Interviewer: The target is a CC/Se motif family (seleno)protein from Sporomusaceae.

Target sequence: MLTFTEPARSLAREKKKPVYLEMAPIINECCFAMRESPAVRFGEPRDKSLYQLASIEGLSVYVPKELPDIPLKINVRNILGWKTLFVEGWKLA

Starting antibody Fv, with heavy chain (HC) and light chain (LC) each numbered sequentially: VH: QVQLLESGAELARPGASVKLSCKASGYSVGDGIWQWVRQRPGQGLEWIGAINADDDEIRYSQKFKGKATLTADTSSSTASMQLSSLASEDSAVYYCARIVNLIEYWGQGTSVTVSS VL: DIQMTQSPSSLSASLGGKVTITCKANQDISKSLAWYQHKPGKGPRLLIYYASNLESGISSRFSGSGSGRDYSFSISNLEPEDAATYYCLQYYGYASTFGGGTKLEIK

The predicted pose of the binder on its target:
């Protein structure tokens, strides 16, 4: 289940673009495969066939078909003066 | 570890343009923010601008508006800066940086020399 | 663009000692201030962000403080590799700006 914090919703509304989650490459390391947290980007993904478009809390969101069914929350952070969205709740493996 | 691979040194004539590039190795899906900084001989660091490839937001120092043009491509993990209308005061070492999960990775610098 | 006044422009100190560098902004920057180390032949290195937060992998010998317009940066227990030029950078405004820099010599 994917949710947004209120600051994340506000930022996304301000951008006036859809949001998409870009999956990281799978990294094979000793005995298992791992993935880093997805990136949160604005606009439309290059290959829409890998995604399902959903309305989440009033926002248009391209959700990757391979996104795990785990609790995920999109929050905002300040990266040296840049407000960006990021995914909380991501677990490796 | 992310490493930044920069384009090579440039020698240019006044009025010309050059394009510097910076590529991240060891791809990461982190933030798409890239910064550009320069240091002229005997001077301090000057912030030129930055680009967030995640939403195409670009910010320039007032001094470098019209001088620098920033682009970035997340699919190739590459950022570029074009410097136009070069003058002798543009001779400097230029640095790029990429921010990944609140960690900054910096290039070692690319020299640009403008001479007639 | 926001102006940063950094002082001193240079200083010299002994191994094991402590130094303090200051930056003053011409307006309130709400702790949106970073400190960088720069050595010849290398790219800058982020040490501190948000006025007082150590970057990952940076020694706790480096510290920062301040609010509003006035900010300080200190290095304790100086080591030979601390010889470098140090810069503050504000990132509150639309465009960021560096202070003029402080060249630190050890001896």
């Amino acid at each position: 289940m994917l949710t947004f914090t209120e600051p994340a919703r506000s930022l996304a509304r301000e951008k006036k673009k859809p949001v998409y989650l870009e999956m990281a490459p799978i990294i094979n390391e000793c005995c298992f495969a791992m993935r880093e947290s997805p990136a949160v980007r604005f606009g439309e993904p290059r290959d829409k066939s890998l995604y399902q478009l959903a309305s989440i809390e009033g926002l248009s969101v391209y959700v990757p078909k391979e996104l795990p069914d785990i609790p995920l929350k999109i929050n905002v952070r300040n990266i040296l003066g840049w407000k960006t969205l990021f995914v909380e709740g991501w677990k490796l493996a | 570890q992310v490493q930044l691979l920069e384009s090579g040194a440039e020698l240019a004539r006044p009025g010309a343009s050059v394009k510097l590039s910076c590529k991240a190795s060891g791809y990461s899906v982190g933030d798409g923010i890239w910064q550009w900084v320069r240091q002229r001989p005997g001077q301090g660091l000057e912030w030129i601008g930055a680009i967030n490839a995640d939403d195409d937001e670009i910010r320039y120092s007032q001094k470098f508006k019209g001088k620098a043009t920033l682009t970035a491509d997340t699919s190739s993990s590459t950022a570029s800066m074009q410097l136009s209308s070069l003058a002798s005061e543009d001779s400097a070492v230029y640095y790029c940086a990429r921010i990944v999960n609140l960690i900054e990775y910096w290039g070692q610098g690319t020299s640009v020399t403008v001479s007639s | 663009d926001i102006q940063m006044t950094q002082s001193p422009s240079s200083l010299s100190a002994s191994l094991g000692g402590k130094v303090t560098i200051t930056c003053k902004a011409n307006q309130d920057i709400s702790k949106s201030l970073a400190w960088y180390q720069h050595k010849p032949g290398k790219g800058p290195r982020l040490l501190i962000y948000y006025a007082s937060n150590l970057e990952s992998g940076i020694s706790s010998r480096f510290s920062g403080s301040g609010s509003g317009r006035d900010y300080s940066f200190s290095i304790s227990n100086l080591e030979p590799e601390d010889a470098a030029t140090y810069y503050c950078l504000q990132y509150y405004g639309y465009a960021s700006t560096f202070g003029g820099g402080t060249k630190l010599e050890i001896k």

Designer: Every structure and binding effect here is a computed prediction, and none is a measurement.

Interviewer: What is the expected outcome of mutating HC serine 28 to asparagine and HC glutamate 57 to phenylalanine?

Designer: Binding is predicted to be much weaker. In the starting design, Ser28 in CDR-H1 hydrogen-bonds to target Glu36, while Glu57 in CDR-H2 forms a salt bridge with target Lys15 and rests against Trp82. Phenylalanine cannot supply that charge, but with no reliable pose for the variant, either mutation could be responsible.

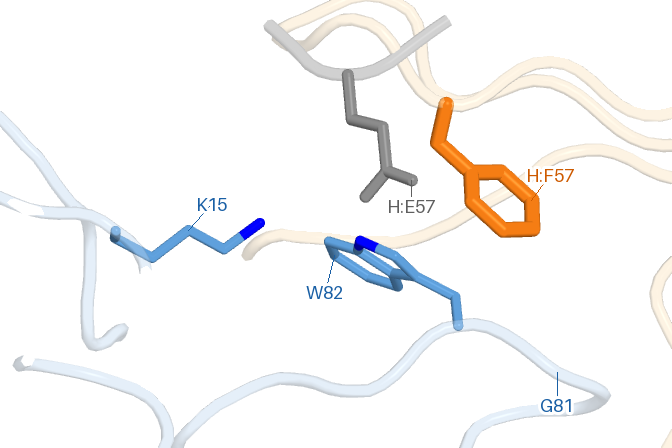
HC glutamate 57 to phenylalanine near target Lys15, Gly81 and Trp82, with the old side chain gray, the new one orange and target residues blue. In every panel, a dashed line is a polar contact in that particular model; the discussion ignores those that don't recur across predictions.

Interviewer: What happens to affinity with HC serine 28 to tyrosine and HC arginine 59 to tryptophan?

Designer: Predicted affinity falls sharply, and the binding position becomes uncertain. Arg59 in CDR-H2 lies against target Trp82 and hydrogen-bonds to the Gly81 backbone. A rigid tryptophan may not reproduce that reach, and tyrosine may be too bulky to replace the serine.

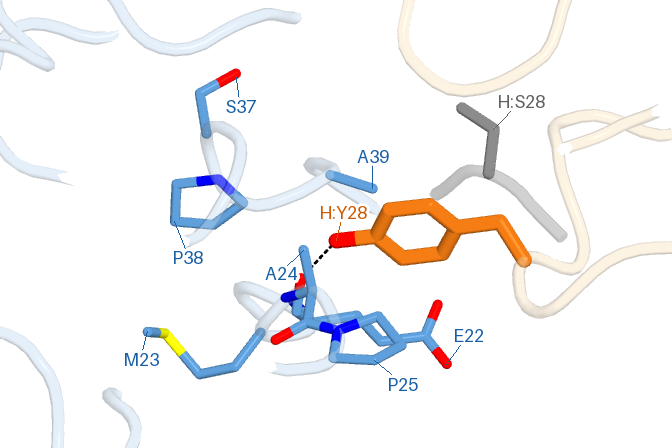
HC serine 28 to tyrosine, with target Glu22 to Pro25 and Ser37 to Ala39.

Interviewer: Would HC tyrosine 27 to glutamate and HC aspartate 31 to alanine be worth keeping?

Designer: Not especially; modelled binding barely changes. Both sit in CDR-H1. Position 27 gives up its contact with target Pro25, and position 31, previously without a stable contact, only grazes Arg41. The tyrosine ring seems dispensable.

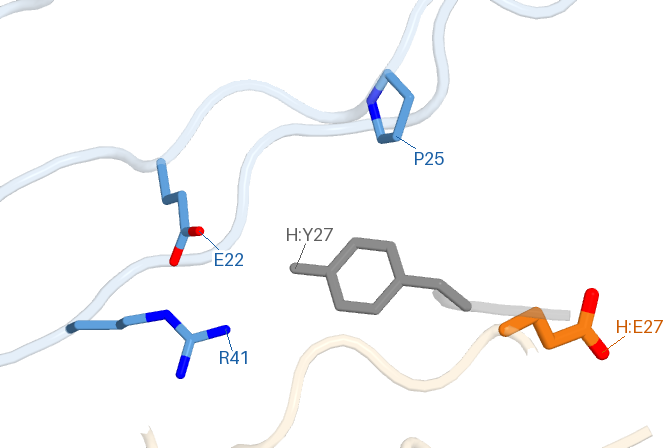
HC tyrosine 27 to glutamate, with target Glu22, Pro25 and Arg41.

Interviewer: Does a design with HC serine 28 to aspartate and HC alanine 50 to isoleucine beat the current lead?

Designer: No, it is predicted to be a far poorer binder, with no dependable pose. Aspartate could repel target Glu36, the serine's partner. Ala50 in CDR-H2 sits against target Trp82, where a larger, branched side chain may not fit.

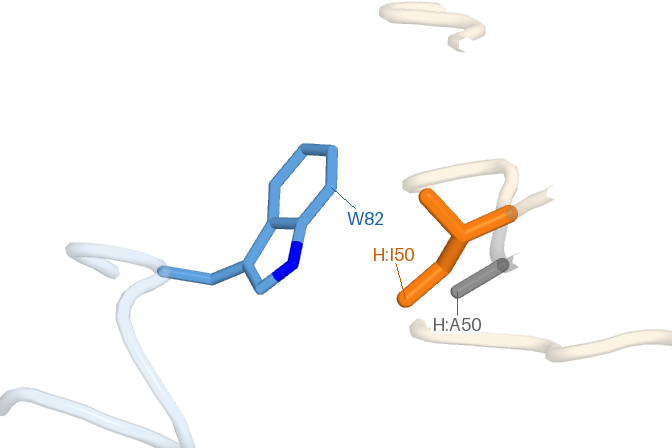
HC alanine 50 to isoleucine beside target Trp82.

Interviewer: What should we expect from HC isoleucine 33 to threonine, isoleucine 51 to phenylalanine, arginine 59 to valine and glutamate 104 to phenylalanine?

Designer: A large predicted loss of binding. In the current lead, Ile33 in CDR-H1 touches target Ile79 and Trp82, Ile51 brushes Trp82, and Glu104 in CDR-H3 meets Leu80. Threonine offers less nonpolar surface, and valine cannot make Arg59's side-chain hydrogen bond. The variant has no trustworthy pose, so these explanations are tentative.

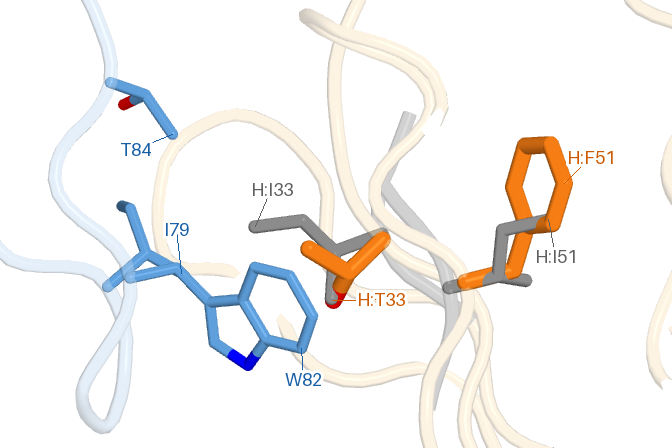
HC isoleucine 33 to threonine and isoleucine 51 to phenylalanine, laid onto the earlier pose with target Ile79, Trp82 and Thr84.

Interviewer: How does affinity respond to HC tyrosine 27 to leucine, serine 28 to asparagine and aspartate 54 to tryptophan, plus LC tyrosine 91 to leucine?

Designer: Computed affinity falls. Asp54 in CDR-H2 has a salt bridge to target Arg41 and a backbone hydrogen bond to Phe42; tryptophan instead lies against Ile79 and Thr84. Positions 27 and 28 disengage, and HC Leu102 loses target Ile79. LC Leu91 in CDR-L3 still meets target Leu80 and LC Tyr50 gains a hydrogen bond to the target's Asn78 backbone, but apparently that doesn't compensate.

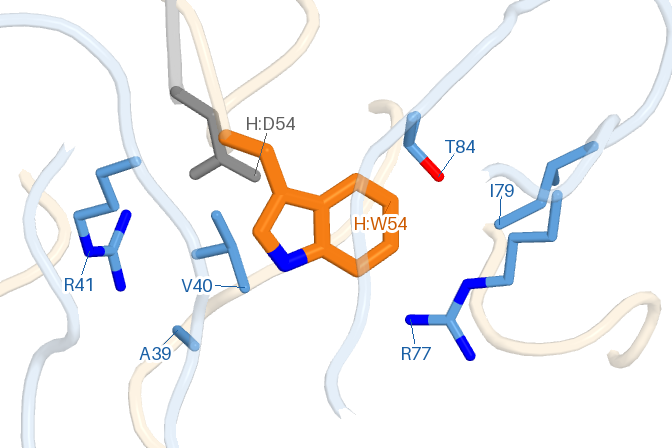
HC aspartate 54 to tryptophan, with target Arg41, Arg77, Ile79 and Thr84.

Interviewer: Is it worth adopting HC valine 29 to proline and HC glutamate 57 to aspartate?

Designer: No, predicted binding declines. In CDR-H1, position 29 trades target Glu22 and Ala24 for Ala39, although HC Tyr27 picks up Ala24. Asp57 retains target Trp82 but loses the Lys15 salt bridge. Aspartate is one carbon shorter than glutamate, so reach may matter as well as charge.

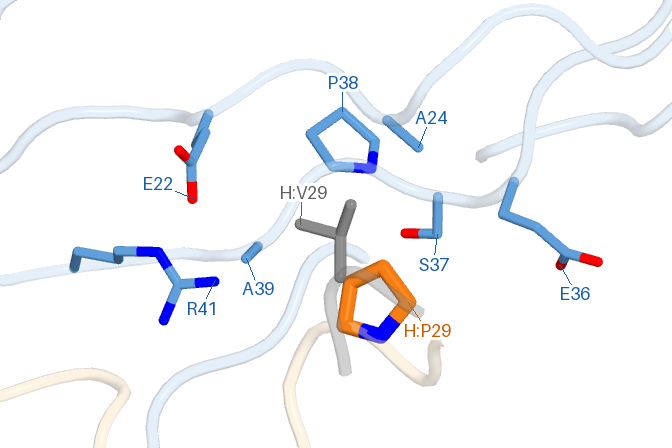
HC valine 29 to proline, with target Glu22, Ala24 and Ala39.

Interviewer: Is the version with HC alanine 50 to isoleucine and LC tyrosine 91 to serine a better binder?

Designer: No, it is modelled as much poorer and has no convincing pose. Serine removes the ring that covers target Leu80. Both designs containing Ile50 fare badly, which suggests crowding at target Trp82, though neither isolates it.

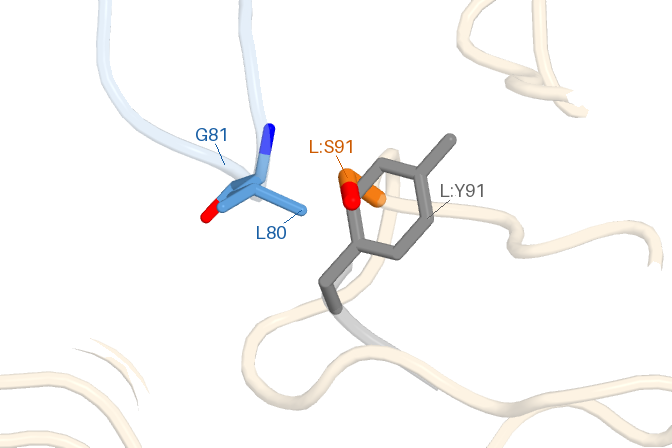
LC tyrosine 91 to serine, with target Leu80 and Gly81.

Interviewer: What is the likely outcome of HC asparagine 52 to tyrosine, isoleucine 99 to leucine and leucine 102 to glutamate, with LC tyrosine 94 to threonine?

Designer: Binding is predicted to improve, and this becomes the current lead. Asn52 in CDR-H2 touches only target Trp82, whereas tyrosine's broad ring also reaches Phe42 and Thr84. In CDR-H3, Leu99 adds target Ile79 to its Leu80 contact, and Glu102 keeps Ile79 while reaching Arg77. LC position 94 has no lasting contact either way. The wider packing plausibly outweighs losses such as HC Ile33's contact with target Ile79, but no single mutation can take the credit.

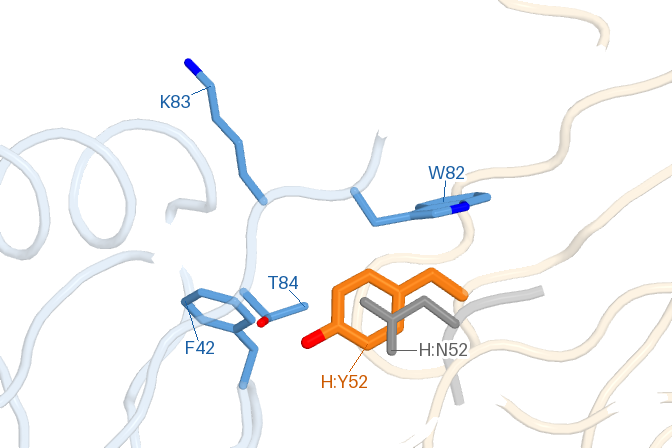
HC asparagine 52 to tyrosine, with target Phe42, Trp82, Lys83 and Thr84.

Interviewer: What do HC tyrosine 27 to serine and LC tyrosine 49 to arginine do to affinity?

Designer: Predicted affinity holds steady, so the current lead stays. Tyr27 covers target Ala24 and Pro25, and framework Tyr49 meets Ile79; their replacements only skim the target. HC Leu99 also loses target Leu80, and HC Asn101 its hydrogen bond to Arg77. The contacts don't explain why this costs so little.

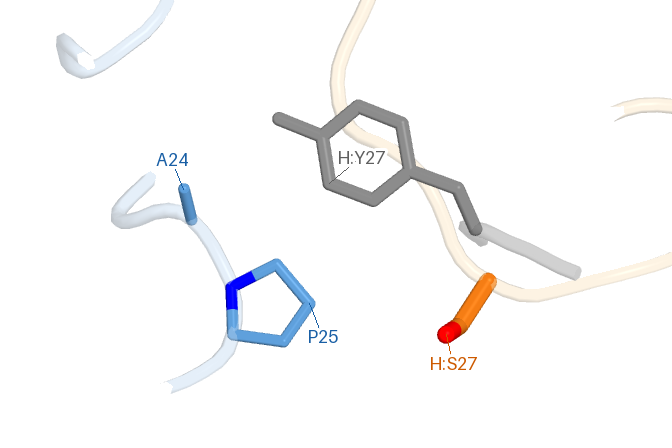
HC tyrosine 27 to serine, with target Ala24 and Pro25.

Interviewer: Would you keep HC aspartate 55 to threonine and HC glutamate 104 to glutamine?

Designer: Yes, modelled binding improves, and both carry forward. Thr55 in CDR-H2 gives up a salt bridge to target Lys15 but still rests against that residue and adds Phe42, perhaps helped by its methyl group. Position 104 just brushes target Leu80 before and after. HC Gly30 and Ser75 gain backbone hydrogen bonds to target Arg41 and Arg46 respectively, while LC Tyr91 loses Gly81. Evidently not every salt bridge is essential.

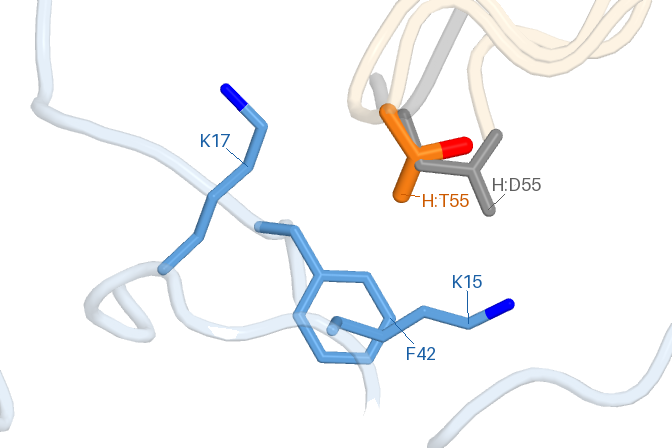
HC aspartate 55 to threonine, with target Lys15, Lys17 and Phe42.

Interviewer: Do HC glycine 32 to threonine, aspartate 54 to glutamate, arginine 59 to lysine and glutamate 102 to aspartate make a better binder?

Designer: No, a far poorer one by prediction, with no reliable pose. The charges are preserved, so geometry is the likelier problem. A longer side chain may disturb Asp54's fit to target Arg41 and Phe42, and lysine lacks the flat guanidinium group of Arg59, which adjoins target Trp82. Gly32 and Glu102 hardly touch the target, though replacing glycine could strain CDR-H1.

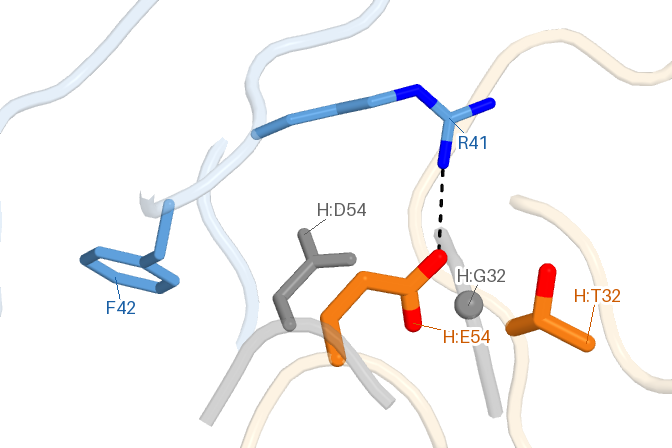
HC aspartate 54 to glutamate and glycine 32 to threonine, with target Arg41 and Phe42.

Interviewer: What is expected from HC threonine 55 to serine and HC glutamate 57 to lysine?

Designer: Binding is expected to diminish greatly, and the pose is uncertain. Lysine puts a positive charge where Glu57 pairs with target Lys15, so repulsion is plausible. Serine also drops a methyl group from the side chain contacting target Lys15 and Phe42.

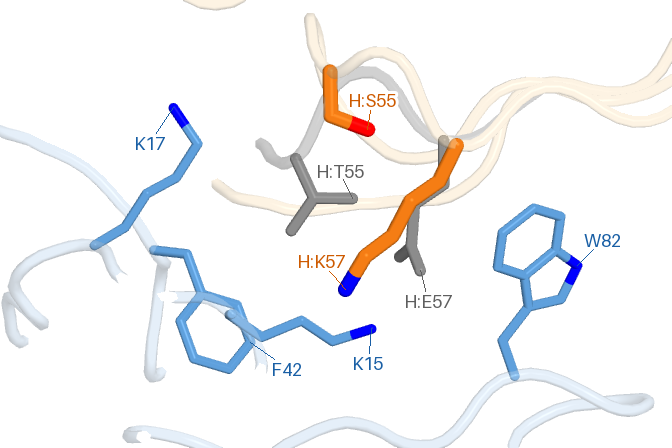
HC glutamate 57 to lysine and threonine 55 to serine, laid onto the earlier pose with target Lys15, Lys17, Phe42 and Trp82.

Interviewer: What happens to affinity with HC valine 29 to leucine and HC aspartate 31 to proline?

Designer: Computed affinity rises, giving a new current lead. Val29 meets target Ala24 and Ala39, while the longer leucine meets Glu22 and Ala24. Pro31 keeps the aspartate's contact with target Thr84 and may stiffen CDR-H1. HC Asp56 gains a salt bridge to target Lys17, although HC Tyr52 loses its packing with target Phe42 and HC Asp54 its hydrogen bond there.

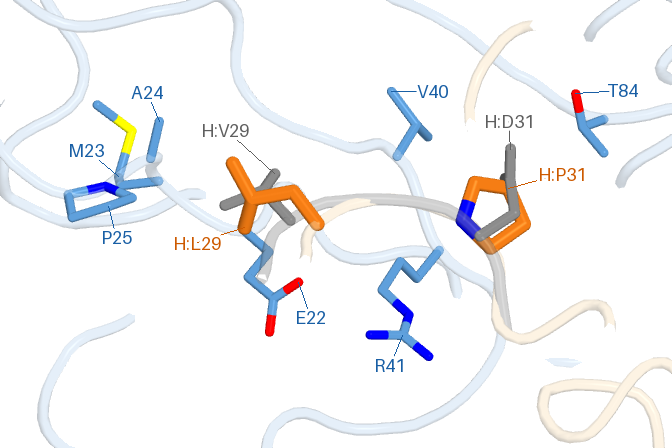
HC valine 29 to leucine and aspartate 31 to proline, with target Glu22, Ala24, Arg41 and Thr84.

Interviewer: Are HC tyrosine 52 to asparagine and HC glutamate 102 to leucine worth adopting?

Designer: No, predicted binding declines steeply. Both restore starting residues. Asn52 keeps target Trp82 but loses Thr84, and Leu102 contacts Ile79 where glutamate only grazes Asn78. HC Ser75 loses its hydrogen bond to target Arg46, and HC Asn101 its packing with Arg77. Tyr52 and Glu102 appear valuable as a pair, though their shares can't be separated.

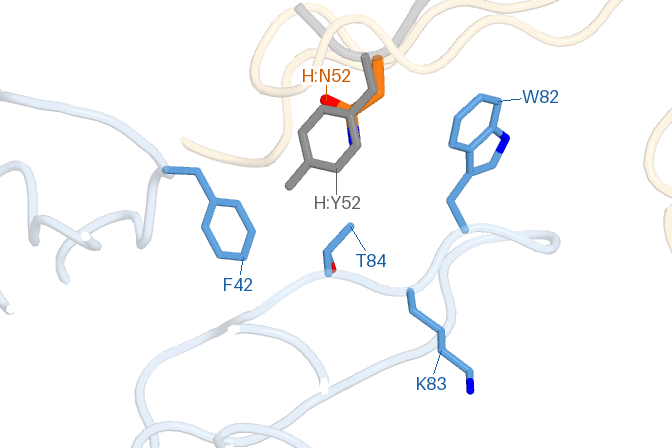
HC tyrosine 52 to asparagine, with target Phe42, Trp82, Lys83 and Thr84.

Interviewer: Which design comes out best overall?

Designer: The one carrying HC Leu29, Pro31, Tyr52, Thr55, Leu99, Glu102 and Gln104, with LC Thr94. It is predicted to bind far better than the start, with a confidently modelled interface.

Its sequence: VH: QVQLLESGAELARPGASVKLSCKASGYSLGPGIWQWVRQRPGQGLEWIGAIYADTDEIRYSQKFKGKATLTADTSSSTASMQLSSLASEDSAVYYCARLVNEIQYWGQGTSVTVSS VL: DIQMTQSPSSLSASLGGKVTITCKANQDISKSLAWYQHKPGKGPRLLIYYASNLESGISSRFSGSGSGRDYSFSISNLEPEDAATYYCLQYYGTASTFGGGTKLEIK

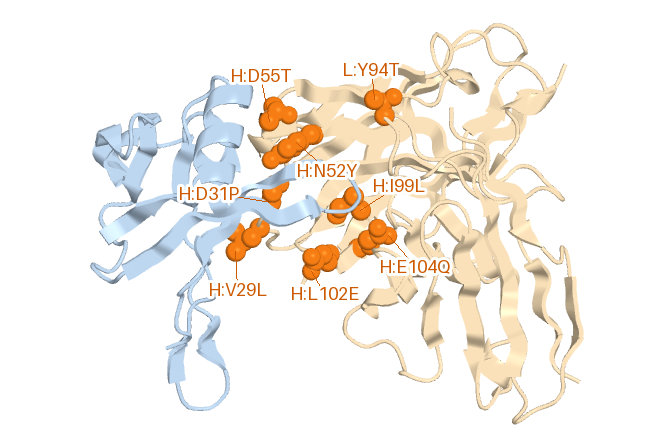
The whole final complex, with the target pale blue, the binder pale orange and side chains that differ from the start as orange spheres.

Interviewer: What does this target want from a binder?

Designer: The predictions favor close packing around the target's Ile79, Leu80 and Trp82. That means nonpolar HC Ile33 and Leu99, small HC Ala50, and rings at HC Tyr52 and LC Tyr91, with HC Arg59 bonding to the target's Gly81 backbone. They also favor acids facing the target's basic residues: HC Asp54 with Arg41, Asp56 with Lys17, and Glu57 with Lys15. Neutral HC Thr55 suits target Lys15 and Phe42, HC Leu29 suits Glu22 and Ala24, and HC Pro31 suits Thr84.

They disfavor extra bulk at HC 50, replacing HC Ser28, Asp54, Glu57 or Arg59, even conservatively, and reverting HC Tyr52 and Glu102 together. HC 27 appears tolerant. Because every design combines mutations, each single-position preference remains an inference.